Redesigning a minibinder against Tepidiphilus sirohydrochlorin chelatase

The binder covers a surface of sirohydrochlorin chelatase from Tepidiphilus formed by two helices and the strand and loops between them. It is an 80-residue helical protein that meets this surface with its first and third helices. All structures and binding outcomes described here come from prediction, and none has been measured.

Target sequence, which may be one domain of the enzyme: MNTTPAVILFAHGARDPQWAEPVLAVAQQLRQSLPGAFVQPAFLEFLPPGLPEAVEVALARGHRRVVLVPVFIAVGGHLREDLPRLVDSVRAAHPDVSIEVLPALGATESVRRAMADTVLEWVVGGV

Starting binder sequence: QSAIELYLRIQRAAVHFIQQGSEEARREYNEAKRLLLALLAAENEDSEEAERKARQYEREIDYFDEAMREARERRRRRQQ

Backbone model:
Amino acid sequence: MNTTPAVILFAHGARDPQWAEPVLAVAQQLRQSLPGAFVQPAFLEFLPPGLPEAVEVALARGHRRVVLVPVFIAVGGHLREDLPRLVDSVRAAHPDVSIEVLPALGATESVRRAMADTVLEWVVGGV
Amino acid sequence: QSAIELYLRIQRAAVHFIQQGSEEARREYNEAKRLLLALLAAENEDSEEAERKARQYEREIDYFDEAMREARERRRRRQQ
Repeated sequence: MNTTPAVILFAHGARDPQWAEPVLAVAQQLRQSLPGAFVQPAFLEFLPPGLPEAVEVALARGHRRVVLVPVFIAVGGHLREDLPRLVDSVRAAHPDVSIEVLPALGATESVRRAMADTVLEWVVGGV
Repeated sequence: QSAIELYLRIQRAAVHFIQQGSEEARREYNEAKRLLLALLAAENEDSEEAERKARQYEREIDYFDEAMREARERRRRRQQ
């Protein structure tokens, strides 16, 4: 039994594979900071894997605790309804797995602060 | 095929192998890995940025190599 969490970075995805690069970069940094954790990007559309597949991979590796991190600026529109439904369907398929859904990254003050600081550096540094 | 496309092939094959343990998935993983490493070697000669990106992809390949080994070992233990 693996007691460390599997961390799923859940993002929208796009037809252009380059869209995945920032999510992969976050995954890489996280893997260095969380020894023993399995970190797996997953995508709503276009890019593999989807959320159900990512959870199955975590289970195959022996994880029974999953932390799902929505990599979004905001959760709105169809995603507000679709994400809970998708998570509920995965919970129903795997009742022995604990799935904790964290707030979207854009909803966190630290992420918003980092975005603002970066823009400020560009604006001030360009002068 | 671009580096990111080959990397996503590697990821897809690794996920399938972790799920299913098929030898077909393992062969695809190794082929895509070979192609990506060759591409990165050709591009790496051109700039420090290319070298840095190559190292990033190589670390990710190492991560998936380990994940595949662990999945295979866990599958063997379950069969005992």

Each trial changes the binder and compares the result with the reference, the best design up to that point.

Trial 1. The change I4Q replaces an isoleucine on the binder's first helix that rests against target P17, Q18 and E21. Introduced into this binder, it is predicted to impair binding and is not kept. The variant cannot be placed on the target with confidence. A polar amide probably covers the proline ring and neighboring side-chain carbons less well than isoleucine does.

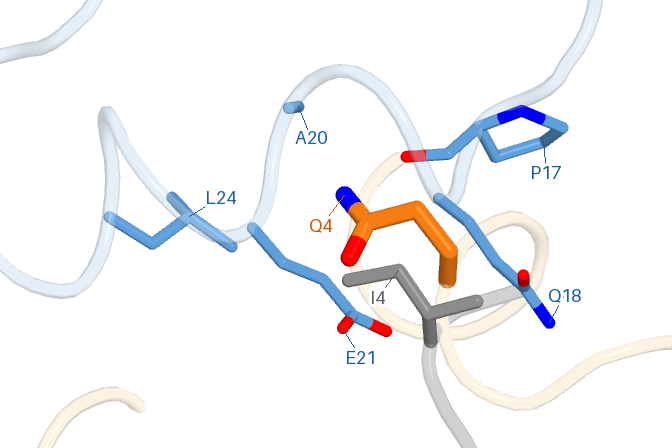
Binder change I4Q beside target P17, Q18, A20, E21 and L24, with the old side chain gray, the new one orange and target residues blue, as in all close-ups. Throughout, dashed lines are the polar contacts of just the one model drawn; a bond that most other predictions lack is treated as absent in the text.

Trial 2. Y63E + A67W alters the third helix. Binder Y63 lies against target R31 and F38 and hydrogen-bonds to the backbone of target V39, while binder A67 only grazes target R61. The predicted consequence is weakened binding, and the reference stands. No reliable pose emerges. Either the loss of the tyrosine or the bulk of the tryptophan could be responsible.

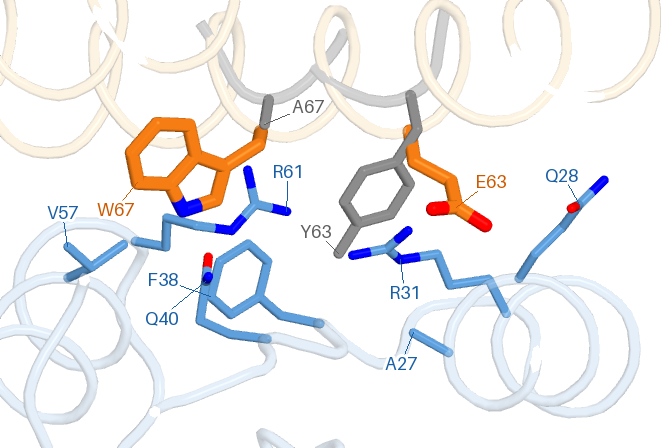
Y63E + A67W laid onto the earlier design's pose, with target A27, Q28, R31, F38, Q40, V57 and R61.

Trial 3. Y57H changes a third-helix tyrosine that makes only glancing contact with target E21. The variant is predicted to underperform the reference and is set aside. Its position on the target is uncertain, and so faint an original contact does not explain the loss.

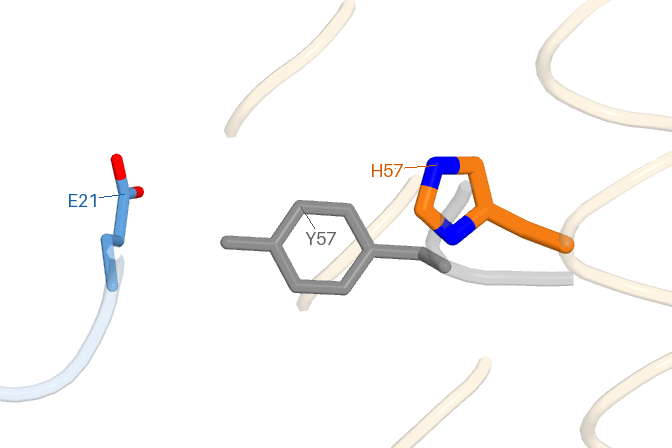
Y57H laid onto the earlier design's pose, near target E21.

Trial 4. R12K exchanges a first-helix arginine that leans on target P48, in a loop. It yields a binder expected to grip about as firmly as the reference, which stays. Lysine touches the same proline, suggesting that either long, positive side chain can serve.

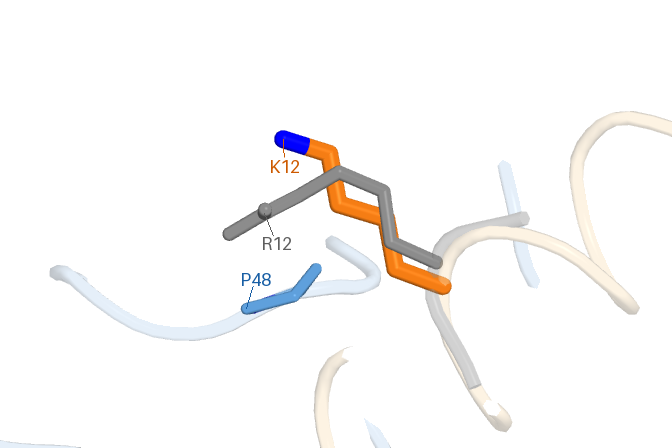
R12K next to target P48.

Trial 5. Q11M + Y63F removes polar groups from both contact helices. Binder Q11 hydrogen-bonds to the backbone of target P48, and binder Y63 to that of target V39. The pair leaves predicted binding about where it was and is not adopted. The variant has no dependable pose, however, so the tie is weak evidence that either hydrogen bond can be spared.

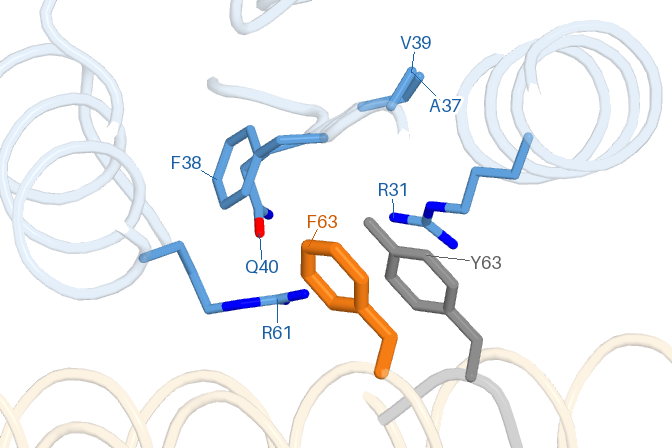
The Y63F change with target R31, A37, F38, V39, Q40 and R61.

Trial 6. F64Y adds a hydroxyl to a third-helix ring that brushes target R31 and Q40. In this binder it has no clear effect on predicted binding, and the reference is retained. The tyrosine only skims target Q40, and binder Q11 loses its hydrogen bond to the target P48 backbone. The hydroxyl seems to find no useful partner.

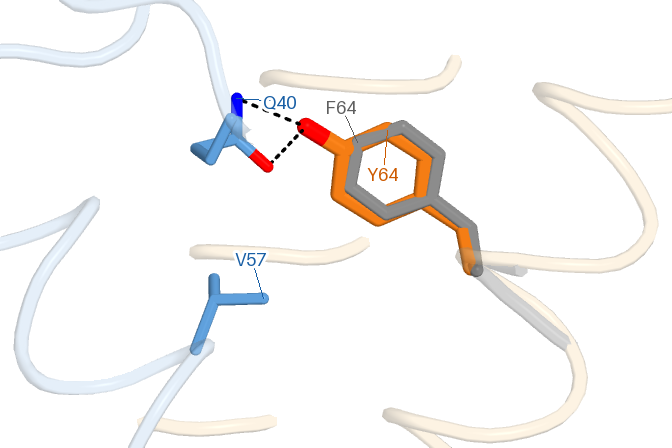
F64Y near target Q40 and V57, with the old binder laid onto the new pose.

Trial 7. Q56F replaces a third-helix glutamine that touches and hydrogen-bonds to target Q28. The computed consequence is greatly strengthened binding, and the variant becomes the reference. The new ring lies across target L24, A25 and Q28, and the residue's backbone hydrogen-bonds to that glutamine. Binder R59 and E60 also engage target Q28, by contact and by a hydrogen bond respectively. Alanine's small side chain leaves room on a helix surface, and the flat, nonpolar ring probably fits that space closely.

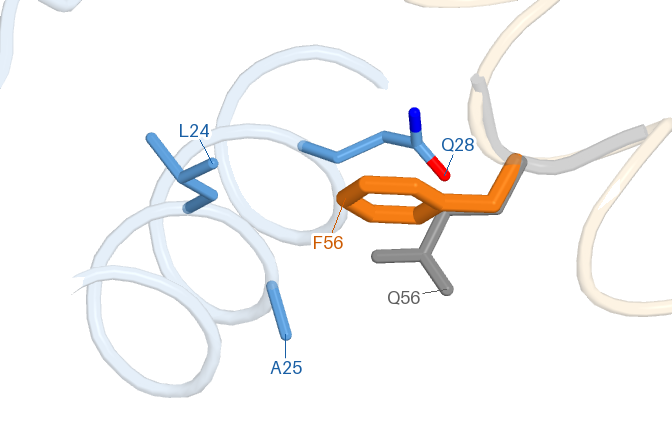
Q56F against target L24, A25 and Q28.

Trial 8. F56W enlarges the ring that now covers target L24, A25 and Q28. In the prediction it falls short of the reference, so binder F56 stays. Tryptophan and binder R59 each gain a hydrogen bond to target Q28, but the contact with target A25 disappears. The larger ring may seat less well, at a cost that the added bonds do not repay.

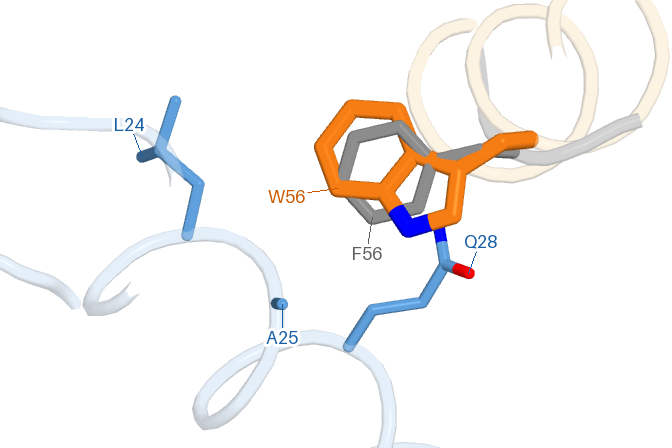
F56W with target L24, A25 and Q28.

Trial 9. F56M puts a flexible chain in place of the same ring over target L24, A25 and Q28. The resulting binder is expected to grip far less firmly and is dropped. The backbone hydrogen bond to target Q28 survives, and binder Y57 gains one to target E21, but methionine lacks the ring's close packing. It probably cannot reproduce that rigid, flat face.

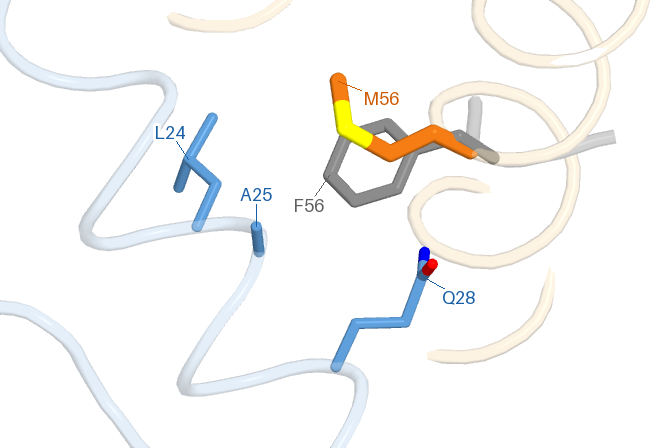
F56M with target L24, A25 and Q28.

Trial 10. Y63F, this time alone, removes the hydroxyl from the tyrosine that touches target R31 and bonds to the target V39 backbone. It pushes predicted binding downward, and the tyrosine stays. Phenylalanine contacts target R31, F38 and Q40 but cannot make the hydrogen bond. Contacts shift elsewhere too, with binder V15 and Q19 leaving target V57. The hydroxyl may help hold the binder in register. The uncertain tie in trial 5 involved a second change and an earlier reference, so it says little against this reading.

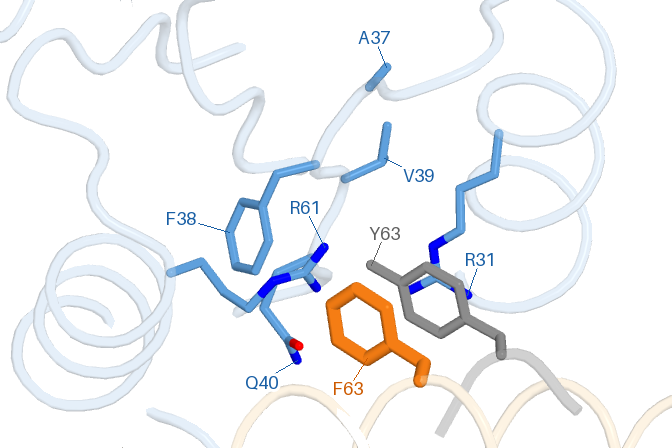
Y63F with target R31, A37, F38, V39, Q40 and R61.

Trial 11. L8I rearranges the branching of a first-helix leucine that touches target P17. Introduced here, it has no appreciable effect on modelled binding and is not carried forward. Isoleucine meets target P48 instead, and binder E5 also loses touch with target P17. A side chain of this size apparently reaches one proline or the other without spanning the gap.

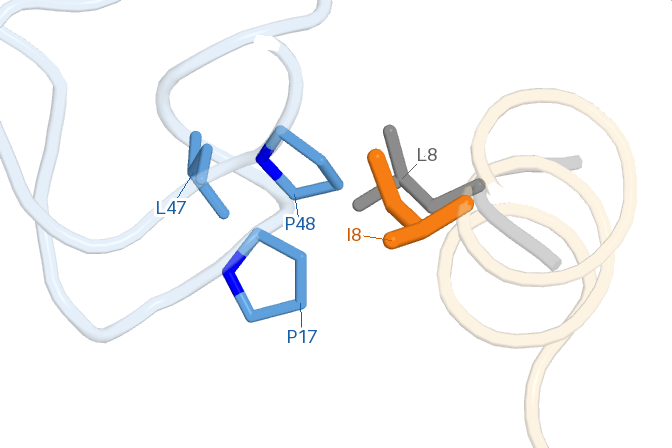
L8I among target P17, L47 and P48.

Trial 12. F56N + R74L replaces the ring over target L24, A25 and Q28, along with a third-helix arginine that lies against target R61. The expected consequence is weaker binding, and neither change is kept. Leucine still touches target R61, but asparagine hardly reaches target Q28, and binder E60 loses its hydrogen bond there. Loss of the ring is a plausible cause, although the pair does not isolate it.

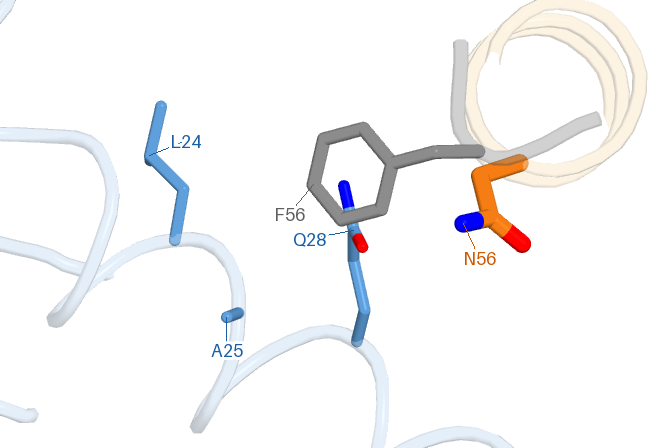
The F56N change with target L24, A25 and Q28.

Trial 13. F56Y adds only a hydroxyl to the ring covering target L24, A25 and Q28. The variant is predicted to fall far below the reference and is discarded. With no trustworthy pose, the cause is unclear. The hydroxyl may be crowded or buried without a partner, but aromatic character alone seems insufficient.

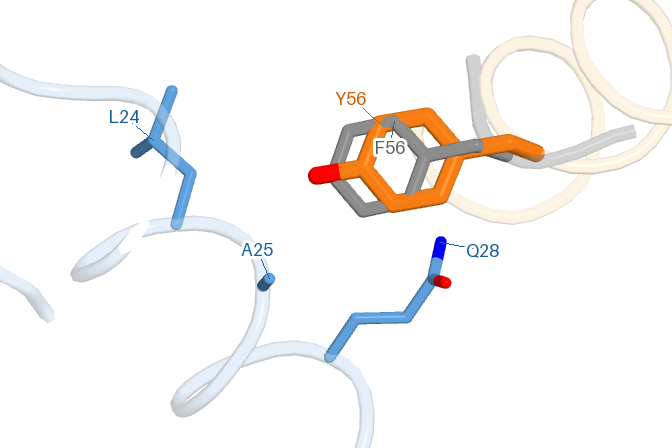
F56Y with target L24, A25 and Q28.

Trial 14. Q19R changes a first-helix glutamine that hydrogen-bonds to target E56 and touches target V57. It yields a binder modelled to hold on about as firmly as the reference, which remains in place. Arginine lies along target E53, E56 and V57 and forms a salt bridge with target E56. Water competes for exposed charges, so the bridge may be worth little more than the bond it replaces.

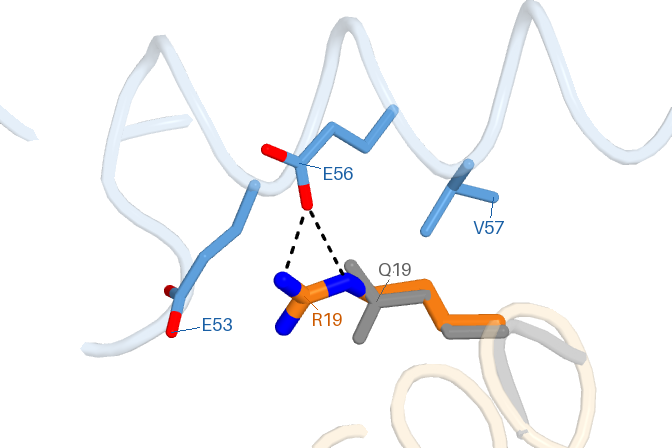
Q19R beside target E53, E56 and V57.

Trial 15. L8F puts an aromatic ring in place of the leucine touching target P17. It moves predicted binding upward, and the variant becomes the reference. The ring contacts target P17, A20, F43, L47 and P48, although binder E5 leaves target P17 and binder Q11 loses a hydrogen bond to target Q40. Phenylalanine probably fills a nonpolar hollow between helix and loop that leucine and isoleucine only partly occupy.

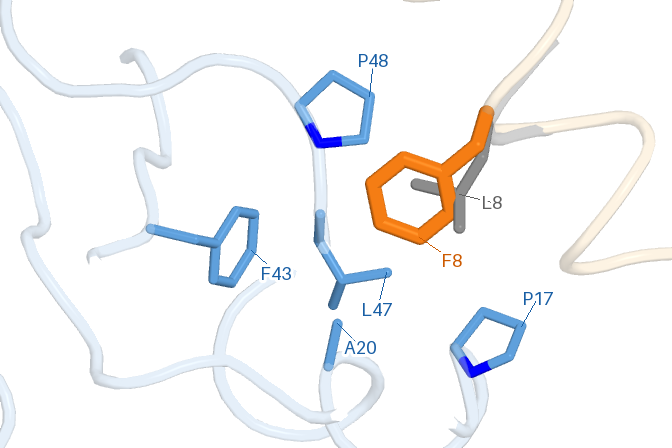
L8F among target P17, A20, F43, L47 and P48.

Trial 16. F56M again replaces the ring over target L24, A25 and Q28, now with binder F8 present. In this background it is predicted to impair binding severely and is not kept. Methionine does reach all of those residues this time, while binder K53 gains a salt bridge and binder Y57 a hydrogen bond, both with target E21. The contacts do not explain the loss, which suggests that shape matters beyond which residues are touched.

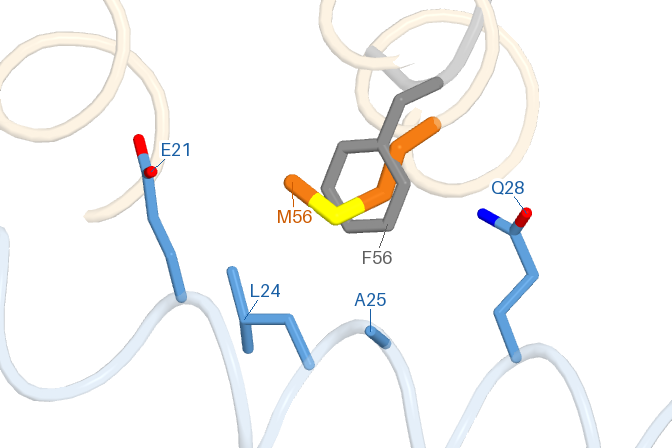
F56M with target E21, L24, A25 and Q28.

Trial 17. F56L substitutes a branched aliphatic side chain for the ring on target L24, A25 and Q28. The predicted result is much weaker binding, so phenylalanine remains. Leucine keeps the same partners and binder Y57 engages target E21, but binder I18 and Q19 lose contact with target V57. Leucine may seat differently enough to shift the first helix.

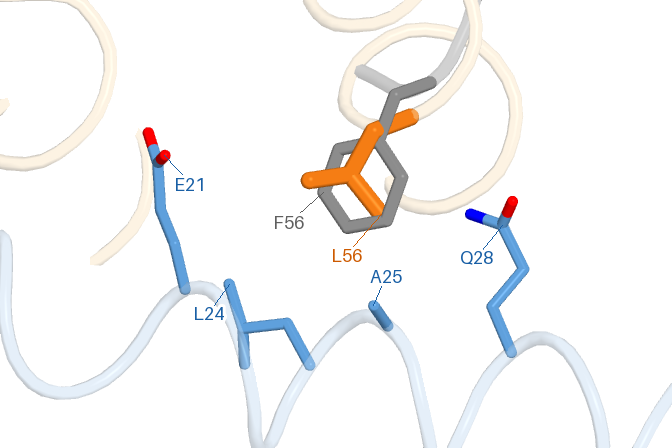
F56L with target E21, L24, A25 and Q28.

Trial 18. V15L + Q19R alters neighboring turns of the first helix. Binder V15 touches target E53 and V57, while binder Q19 hydrogen-bonds to target E56 and touches target V57. The pair is predicted to outperform the reference and is adopted. Leucine contacts target Q40, P49 and V57, arginine forms salt bridges with target E53 and E56, and binder Q11 regains its bond to target Q40. Q19R alone made no clear difference in trial 14, hinting that leucine's longer reach matters. That reference lacked binder F8, however, and V15L is never tested alone, so the gain belongs to the pair.

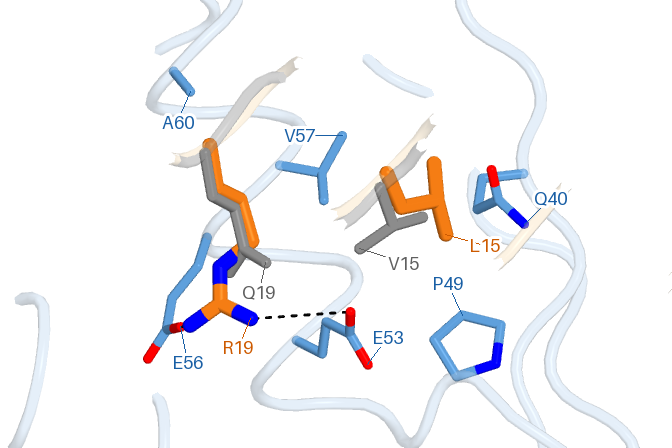
V15L + Q19R with target Q40, P49, E53, E56, V57 and A60.

The best design overall carries L8F + V15L + Q19R + Q56F. It is predicted to bind far better than the starting binder, and its interface is modelled with confidence.

Final binder sequence: QSAIELYFRIQRAALHFIRQGSEEARREYNEAKRLLLALLAAENEDSEEAERKARFYEREIDYFDEAMREARERRRRRQQ

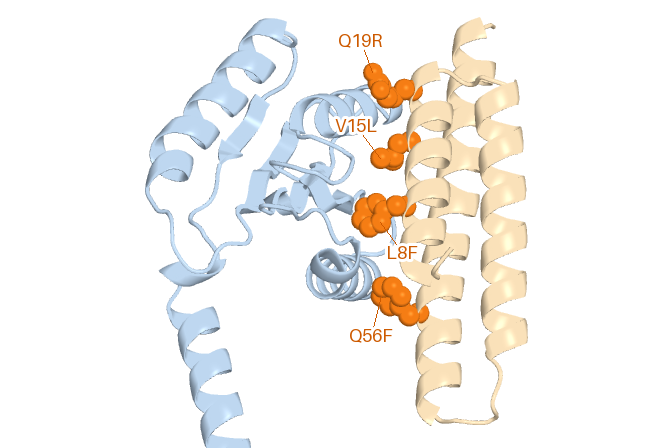
The whole final complex, with the target pale blue, the binder pale orange and the side chains that differ from the start shown as orange spheres.

Against this target, the predictions favor two well-fitted phenylalanines. Binder F56 covers target L24, A25 and Q28, and binder F8 occupies the hollow lined by target P17, A20, F43, L47 and P48. They also favor isoleucine at binder position 4 against target P17, and tyrosine at position 63 to bond with the target V39 backbone. Binder L15 and R19 are favored together, giving nonpolar cover to target P49 and V57 and a positive charge beside target E53 and E56. Salt bridges from binder E60 to target R31 and binder E70 to target R61 are present at both start and finish, though untested.

Binder position 12 tolerates lysine, and position 64 tolerates tyrosine. The predictions argue against glutamine at binder position 4, histidine at 57 and removal of the hydroxyl at 63. Above all, they discourage replacing binder F56, even with another aromatic or nonpolar residue, since the extra hydrogen bonds and salt bridges seen in those variants never make up the predicted loss.